# Mutating a helical minibinder against an archaeal K Homology protein

The target is a K Homology domain-containing protein from an unclassified member of Candidatus Micrarchaeota. The sequence used may represent just one of its domains.

Target sequence: MRLVALPKKTLNLLAKNNREELREVERAAGVKIKLSEEDAEIEAGADNPGSEWEAEQVLLALEAGFPAKQALKLLKEDYFMEKIDLGQAFRGNESQVTRYKARVIGSEGRAKKKIEEITGAFVAVGDESVAVIGKFEELKDAKEAVIRLLEGAPHANVFHFLERKKKREESA

Starting binder, 84 residues: NEMAEKMKEIAEKAVKEVVEAGEDKEKLKEIAKESIGEAIEVLKGYEESLIVDILILDILSVAWDFFEGDAKKVKELMKLLLSQ

Backbone model:
């Protein structure tokens, strides 16, 4: 059994639509999930103890803002997730967090989409986080790009960096 | 790039030490503190909170090569690190 602390907003989201997304996670991971006021309690059968950690990762991905289809990829062995906590990174300054989120999204979502197109990873911008899901190299490249944007690097420089890195990986 | 090479060296040391420490929580705490401290010295000018994220990327990259692309083993190492 695992307990996962989740924000109230996330717990409310998981309870929506007769728990449709939560049931999909339960079925796909082979676990039972109970929601409480502050936690999700995850319990796998005796035959699948590792499924609890995988289901936890899926719930954390839903919290980060990934749609269920993308979050459920974490049940696959070769998919990883990394999350950057903006609240800690920027000392909890909400207006700074909003500005940095906007840099990662870009005008009309073009920056986020460009990162996803070049790397193959999925990017989600949550309330106080930016997260990436992908296979190892996809995830690594996408997280590095996000970090450079958060540091204030010009978008064109970040995309050029990604394109050069992808070209080297294909040549190797 | 001299900065990138120094970060790789820090990550290589950290991966080896974590593998040797296993589930020894006191050693894992020491490894984390030392690795972060070393990364801060190399990455002076970066936002301190982002230095940890950069270090994690380098550790992931080194761990991936160390475990020859075994995603399960890399995830187990990251579980140990994130528990700190």

The target's site spans a loop from K76 to Y79, strand residues including F80, E82 and I84, and a helical surface running from F136 to E151, with W53 contributed by another helix. It mixes nonpolar side chains with charges of both signs. The starting binder met it mainly through helices 3 and 4.

All structures and changes in binding described here were predicted, and none was measured. Each mutant was made from the running best and compared with it.

## Y46K

The loop mutation Y46K raised predicted affinity. The binder's tyrosine had rested against target E151, whereas the lysine formed a salt bridge with it. Pairing that carboxylate with a positive charge probably suited it better than offering an aromatic ring. This mutant became the running best.

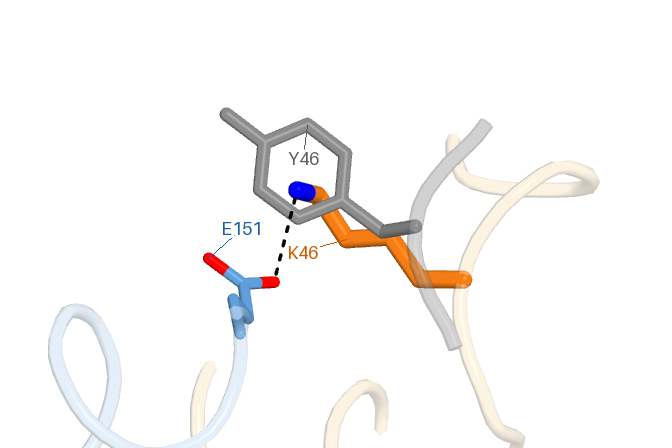
Y46K beside target E151, with the old side chain in gray, the new one in orange and target residues in blue. These views use one predicted model apiece and draw its polar contacts as dashes; the description keeps to bonds found in a majority of the models.

## I54M/L57V/L60M/S61E

With I54M/L57V/L60M/S61E, all in helix 3, the modelled interaction got weaker. Binder M54 lost the isoleucine's contact with target I147, and V57 touched target E82 instead of K140, K143 and E144. Binder M60 kept target F80 and F136 and added E82. Binder E61 formed a salt bridge with target K140 but also lay near the like-charged E82.

The binder shifted, gaining contacts with the target's loop while losing others, including the K46 salt bridge. The new contacts apparently did not compensate, although no single mutation could be blamed.

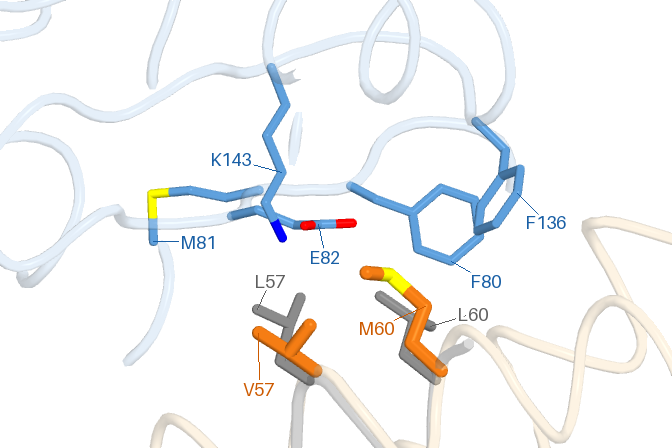
L60M and L57V near target F80, E82, F136 and K143, with the old binder laid onto the new pose.

## S35V/S49E/S61D/A71P

Predicted affinity was far lower for S35V/S49E/S61D/A71P, and the binder could not be placed reliably. Binder S35, in helix 2, had made no lasting target contact. In helix 3, S49 had touched target A89, and S61 had grazed F136 and K140. Binder A71, in helix 4, had lain against target E77 and F80. Adding acids beside a partly acidic surface, or a proline beside the target's loop, may have been costly, but these effects were not separated.

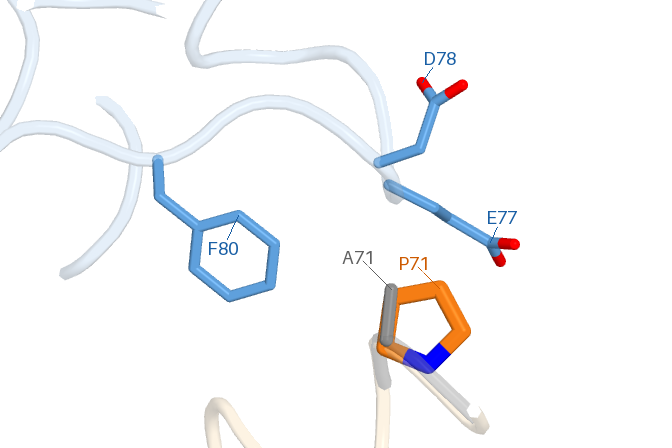
A71P with target E77, D78 and F80.

## I51V

Shortening a helix 3 side chain with I51V weakened the modelled interaction. Neither residue touched the target consistently, so the contacts did not explain the result. The lost methyl group may have mattered to the binder's own packing.

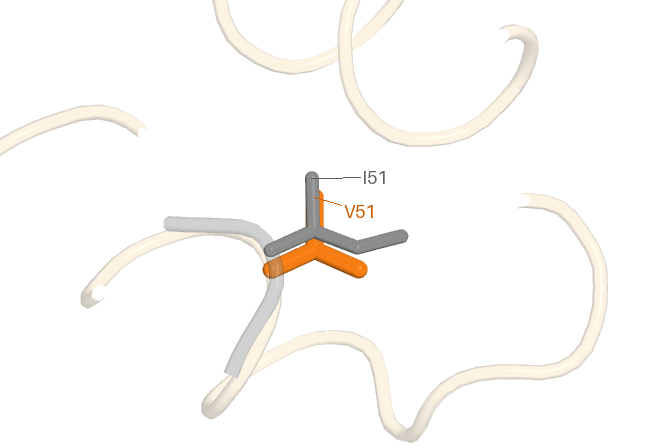
I51V, with no target residue close enough to be drawn.

## I54F

I54F, also in helix 3, made predicted affinity much lower. The isoleucine had packed against target I147, and the phenylalanine kept that contact while reaching E151 as well. A bulky, rigid ring may have fitted this spot less well than a branched aliphatic chain. Touching more of the target was no guarantee of improvement.

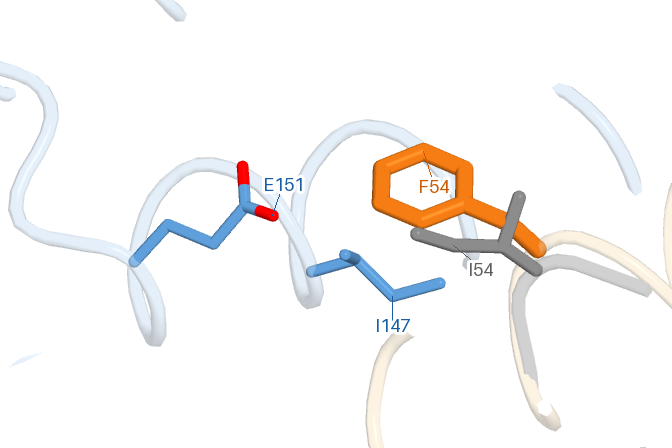
I54F with target I147 and E151.

## D53R

The charge reversal D53R in helix 3 made the modelled interaction far weaker and left the binding pose uncertain. The binder's aspartate had lain against target I84 and K143, engaging the latter through both a salt bridge and a backbone hydrogen bond. Arginine would bring a long, positive side chain close to that lysine, so repulsion and crowding were plausible causes.

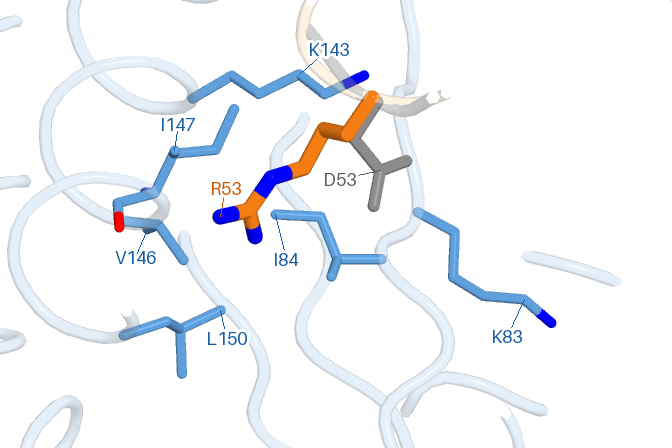
D53R laid onto the earlier design's pose, near target K83, I84, K143 and I147.

## E47V/D53V/L60M/K72Y

E47V/D53V/L60M/K72Y sharply lowered predicted affinity, and no dependable pose emerged. The binder's loop residue E47 had only brushed target A89, while L60 had met F80 and F136, and K72 in helix 4 had touched E77. Valine at binder position 53 could not pair with the charge of target K143, and tyrosine removed a positive charge beside target E77. Either might have contributed, but neither was tested alone.

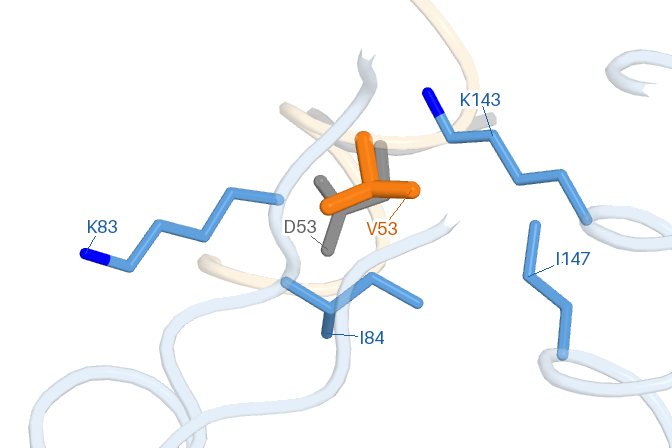
D53V with target K83, I84, K143 and I147.

## D53S/L60F/S61I/K72P

The modelled interaction got stronger with D53S/L60F/S61I/K72P. In helix 3, binder S53 gave up the salt bridge but kept the contact with target I84 and the backbone hydrogen bond to K143. Binder F60 retained target F80 and F136 and extended to E82 and L139. Binder I61 settled against target F136 and K140, which serine had hardly reached.

Binder P72 preserved the contact with target E77 from the first turn of helix 4, where proline is often tolerated. The close approach of binder D70 to the like-charged E77 also disappeared.

Better coverage of the nonpolar surface around target F136 was a reasonable explanation, though no one mutation could be credited. The salt bridge at position 53 was evidently dispensable in this combination. All four mutations joined Y46K in the running best.

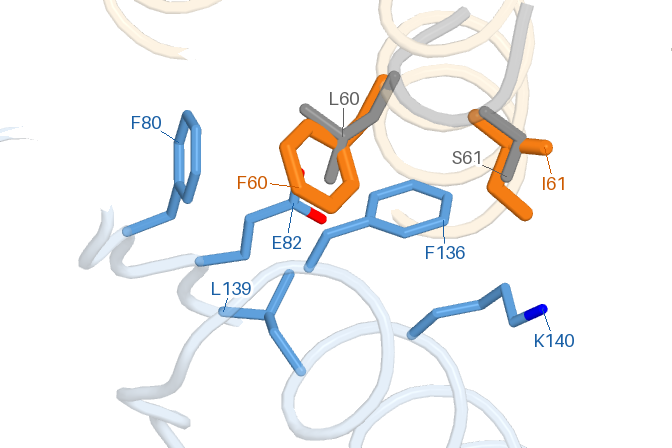
L60F and S61I with target F80, E82, F136, L139 and K140.

## A39V/L50E/S53D/F60E

For A39V/L50E/S53D/F60E, predicted affinity fell steeply and the binder's position was unresolved. Binder A39, in helix 2, had no regular target contact, and S53D restored the original aspartate near target K143. The other mutations replaced nonpolar helix 3 residues with acids: L50 had met target L150, and F60 had covered F80, E82, F136 and L139. Burying carboxylates there, one beside target E82, would probably be unfavorable.

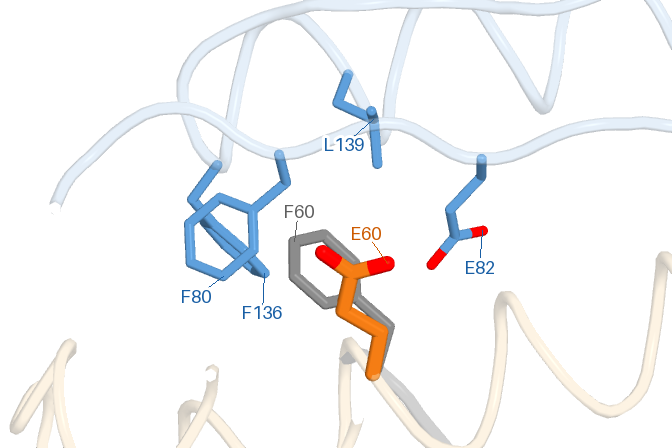
F60E laid onto the earlier design's pose, with target F80, E82, F136 and L139.

## E47Y/E48A/P72T/V74I

E47Y/E48A/P72T/V74I produced a much weaker modelled interaction. Binder Y47 lay against target E151, whereas the glutamate had skimmed Y100. Position 48, in helix 3, made no sustained target contact before or after. In helix 4, T72 replaced proline's packing against target E77 with a hydrogen bond, and I74 touched F80 as valine had. Binder A71 gained a contact with target E77, but binder D70 again approached that acid. This repulsion may have contributed, although the contacts did not readily explain so large a loss.

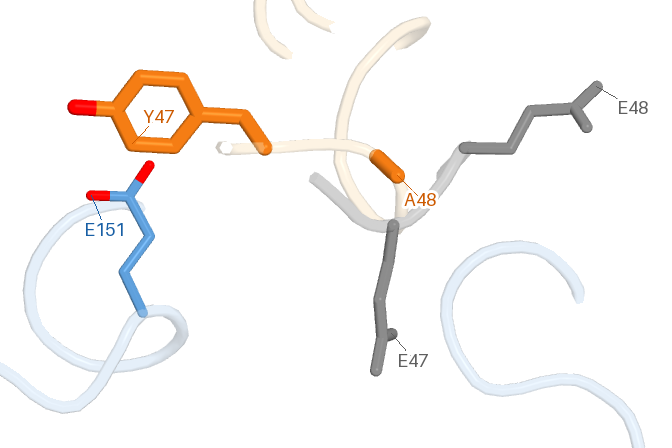
E47Y and E48A with target E151, the old binder laid onto the new pose.

## E47N/A71L/K75Q/K79E

Predicted affinity dropped greatly with E47N/A71L/K75Q/K79E, which yielded no trustworthy pose. Apart from the peripheral E47N, these mutations lay in helix 4. Binder A71 had touched target F80, and K79 had rested on W53. Binder K75 had donated hydrogen bonds to the backbone of target K76, E77 and Y79 while lying against E77 and F80. Leucine may have crowded the interface, and replacing both lysines removed positive charge near an acidic loop.

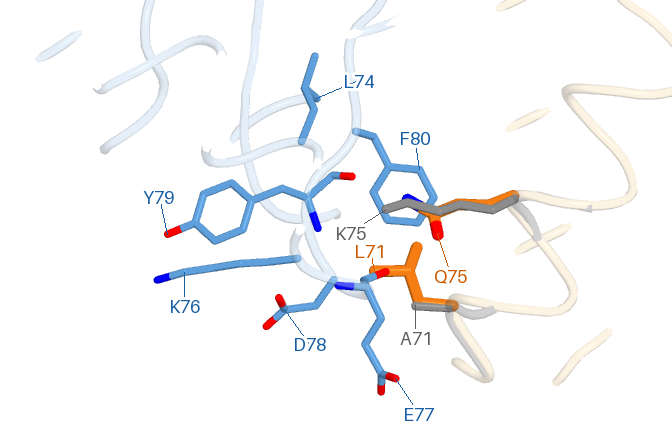
K75Q and A71L laid onto the earlier design's pose, with target K76, E77, D78, Y79 and F80.

## E47K/I54T/I61V/V74A

E47K/I54T/I61V/V74A left the modelled interaction far weaker, with no convincing placement of the binder. Besides reversing a loop charge near target Y100, it trimmed nonpolar side chains across the binder's interface: I54 had met target I147, I61 had met F136 and K140, and V74 had met F80. The combined loss of packing was a possible cause.

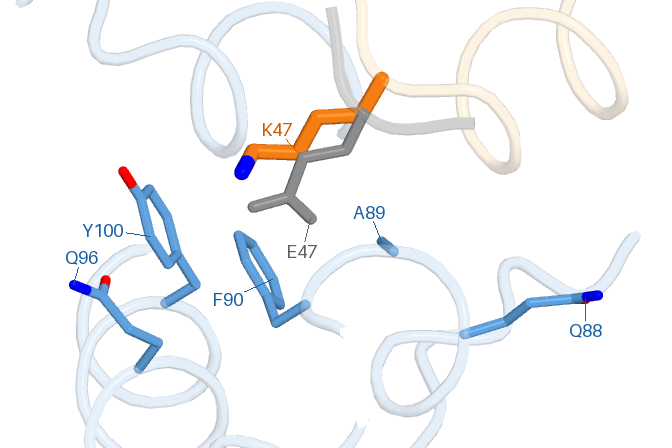
E47K near target Q88, A89, F90, Q96 and Y100.

## K75Y

On its own, K75Y in helix 4 gave much lower predicted affinity. The tyrosine touched target W53, abandoning the lysine's hydrogen bonds to the loop backbone and its packing against target E77 and F80. Binder P72 also lost contact with E77. A new aromatic contact seemed a poor substitute for an ammonium group able to engage backbone carbonyls.

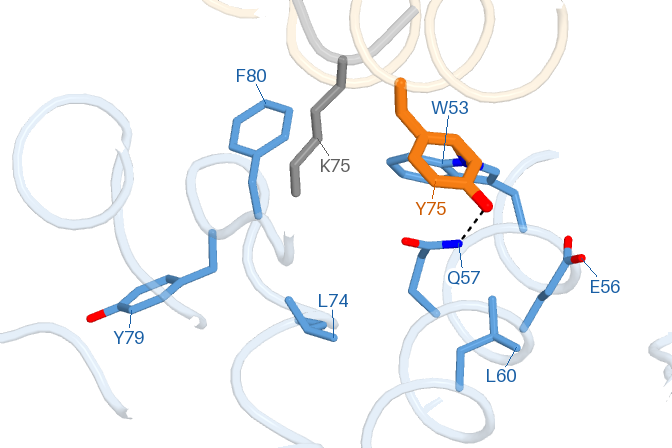
K75Y with target W53, L74, Y79 and F80.

## E48R/F60N/P72L/K75R

Predicted affinity was far lower with E48R/F60N/P72L/K75R, and the pose could not be established. Binder E48 had no stable target contact, and P72 had touched target E77. F60N removed the ring that covered target F80, F136 and L139. K75R kept the positive charge but changed the shape of the group that had bonded to the target's loop. With these changes combined, whether arginine alone could replace lysine remained unknown.

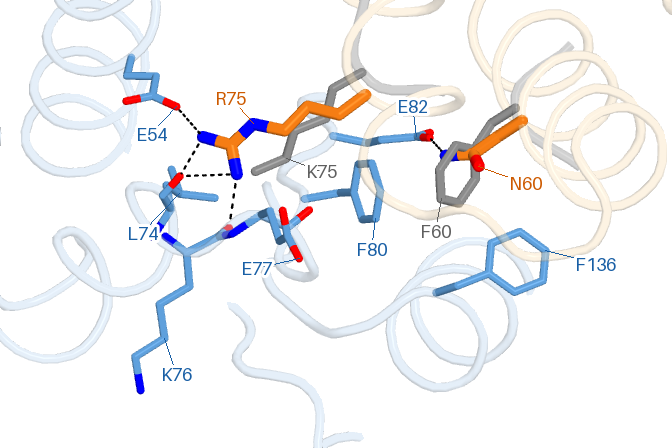
K75R and F60N with target K76, E77, F80, E82 and F136.

## K75N

The single mutation K75N weakened the modelled interaction. Asparagine still touched target F80 but lost the E77 contact and the backbone hydrogen bonds. Although it can donate hydrogen bonds, it is short and neutral. Together with K75Y, this suggested that the target's loop favored lysine's combination of reach and charge.

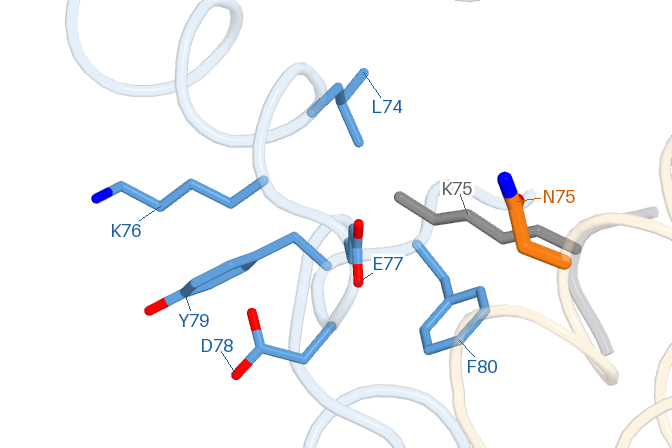
K75N with target K76, E77, D78, Y79 and F80.

## The final design

The best design carried Y46K/D53S/L60F/S61I/K72P. Its predicted affinity was far higher than that of the starting binder, and its interface was modelled with confidence.

Final sequence: NEMAEKMKEIAEKAVKEVVEAGEDKEKLKEIAKESIGEAIEVLKGKEESLIVSILILDIFIVAWDFFEGDAPKVKELMKLLLSQ

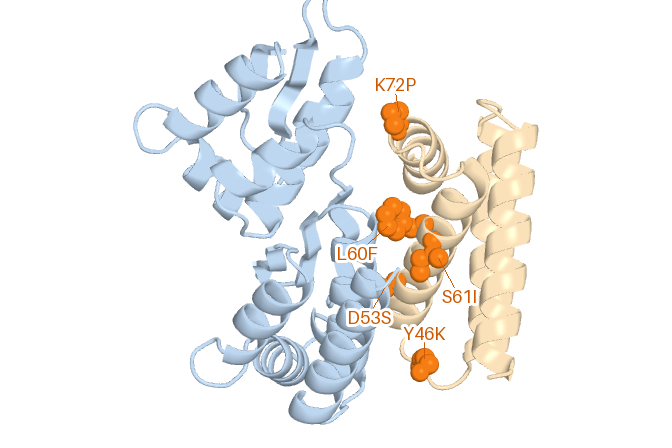
The whole final complex, with the target in pale blue, the binder in pale orange and side chains that differ from the start as orange spheres.

## What the target wants from a binder

The predictions favored a nonpolar center with lysines on either side. Binder F60, I61 and W64 covered the surface around target F80, F136 and L139, supported by A71 and V74 against F80. Binder L50 and I54 met target L150 and I147, while L57 lay along K143 and E144. Of these positions, only 54 was mutated alone, and there isoleucine was preferred to phenylalanine.

The clearest polar preferences were for lysine at binder position 46, paired with target E151, and at 75, bonded to the backbone of the K76–Y79 loop. A small polar residue, serine or aspartate, was accommodated at binder position 53 near target K143. Binder P72 against target E77 and K79 against W53 completed the interface, though neither was tested separately.

The predictions argued against arginine at binder position 53, tyrosine or asparagine at 75, and shortening I51 to valine, even though that residue had no steady target contact. Less directly, the combined mutants suggested avoiding charged or polar residues at 50 and 60, and avoiding trimming several nonpolar contacts at once.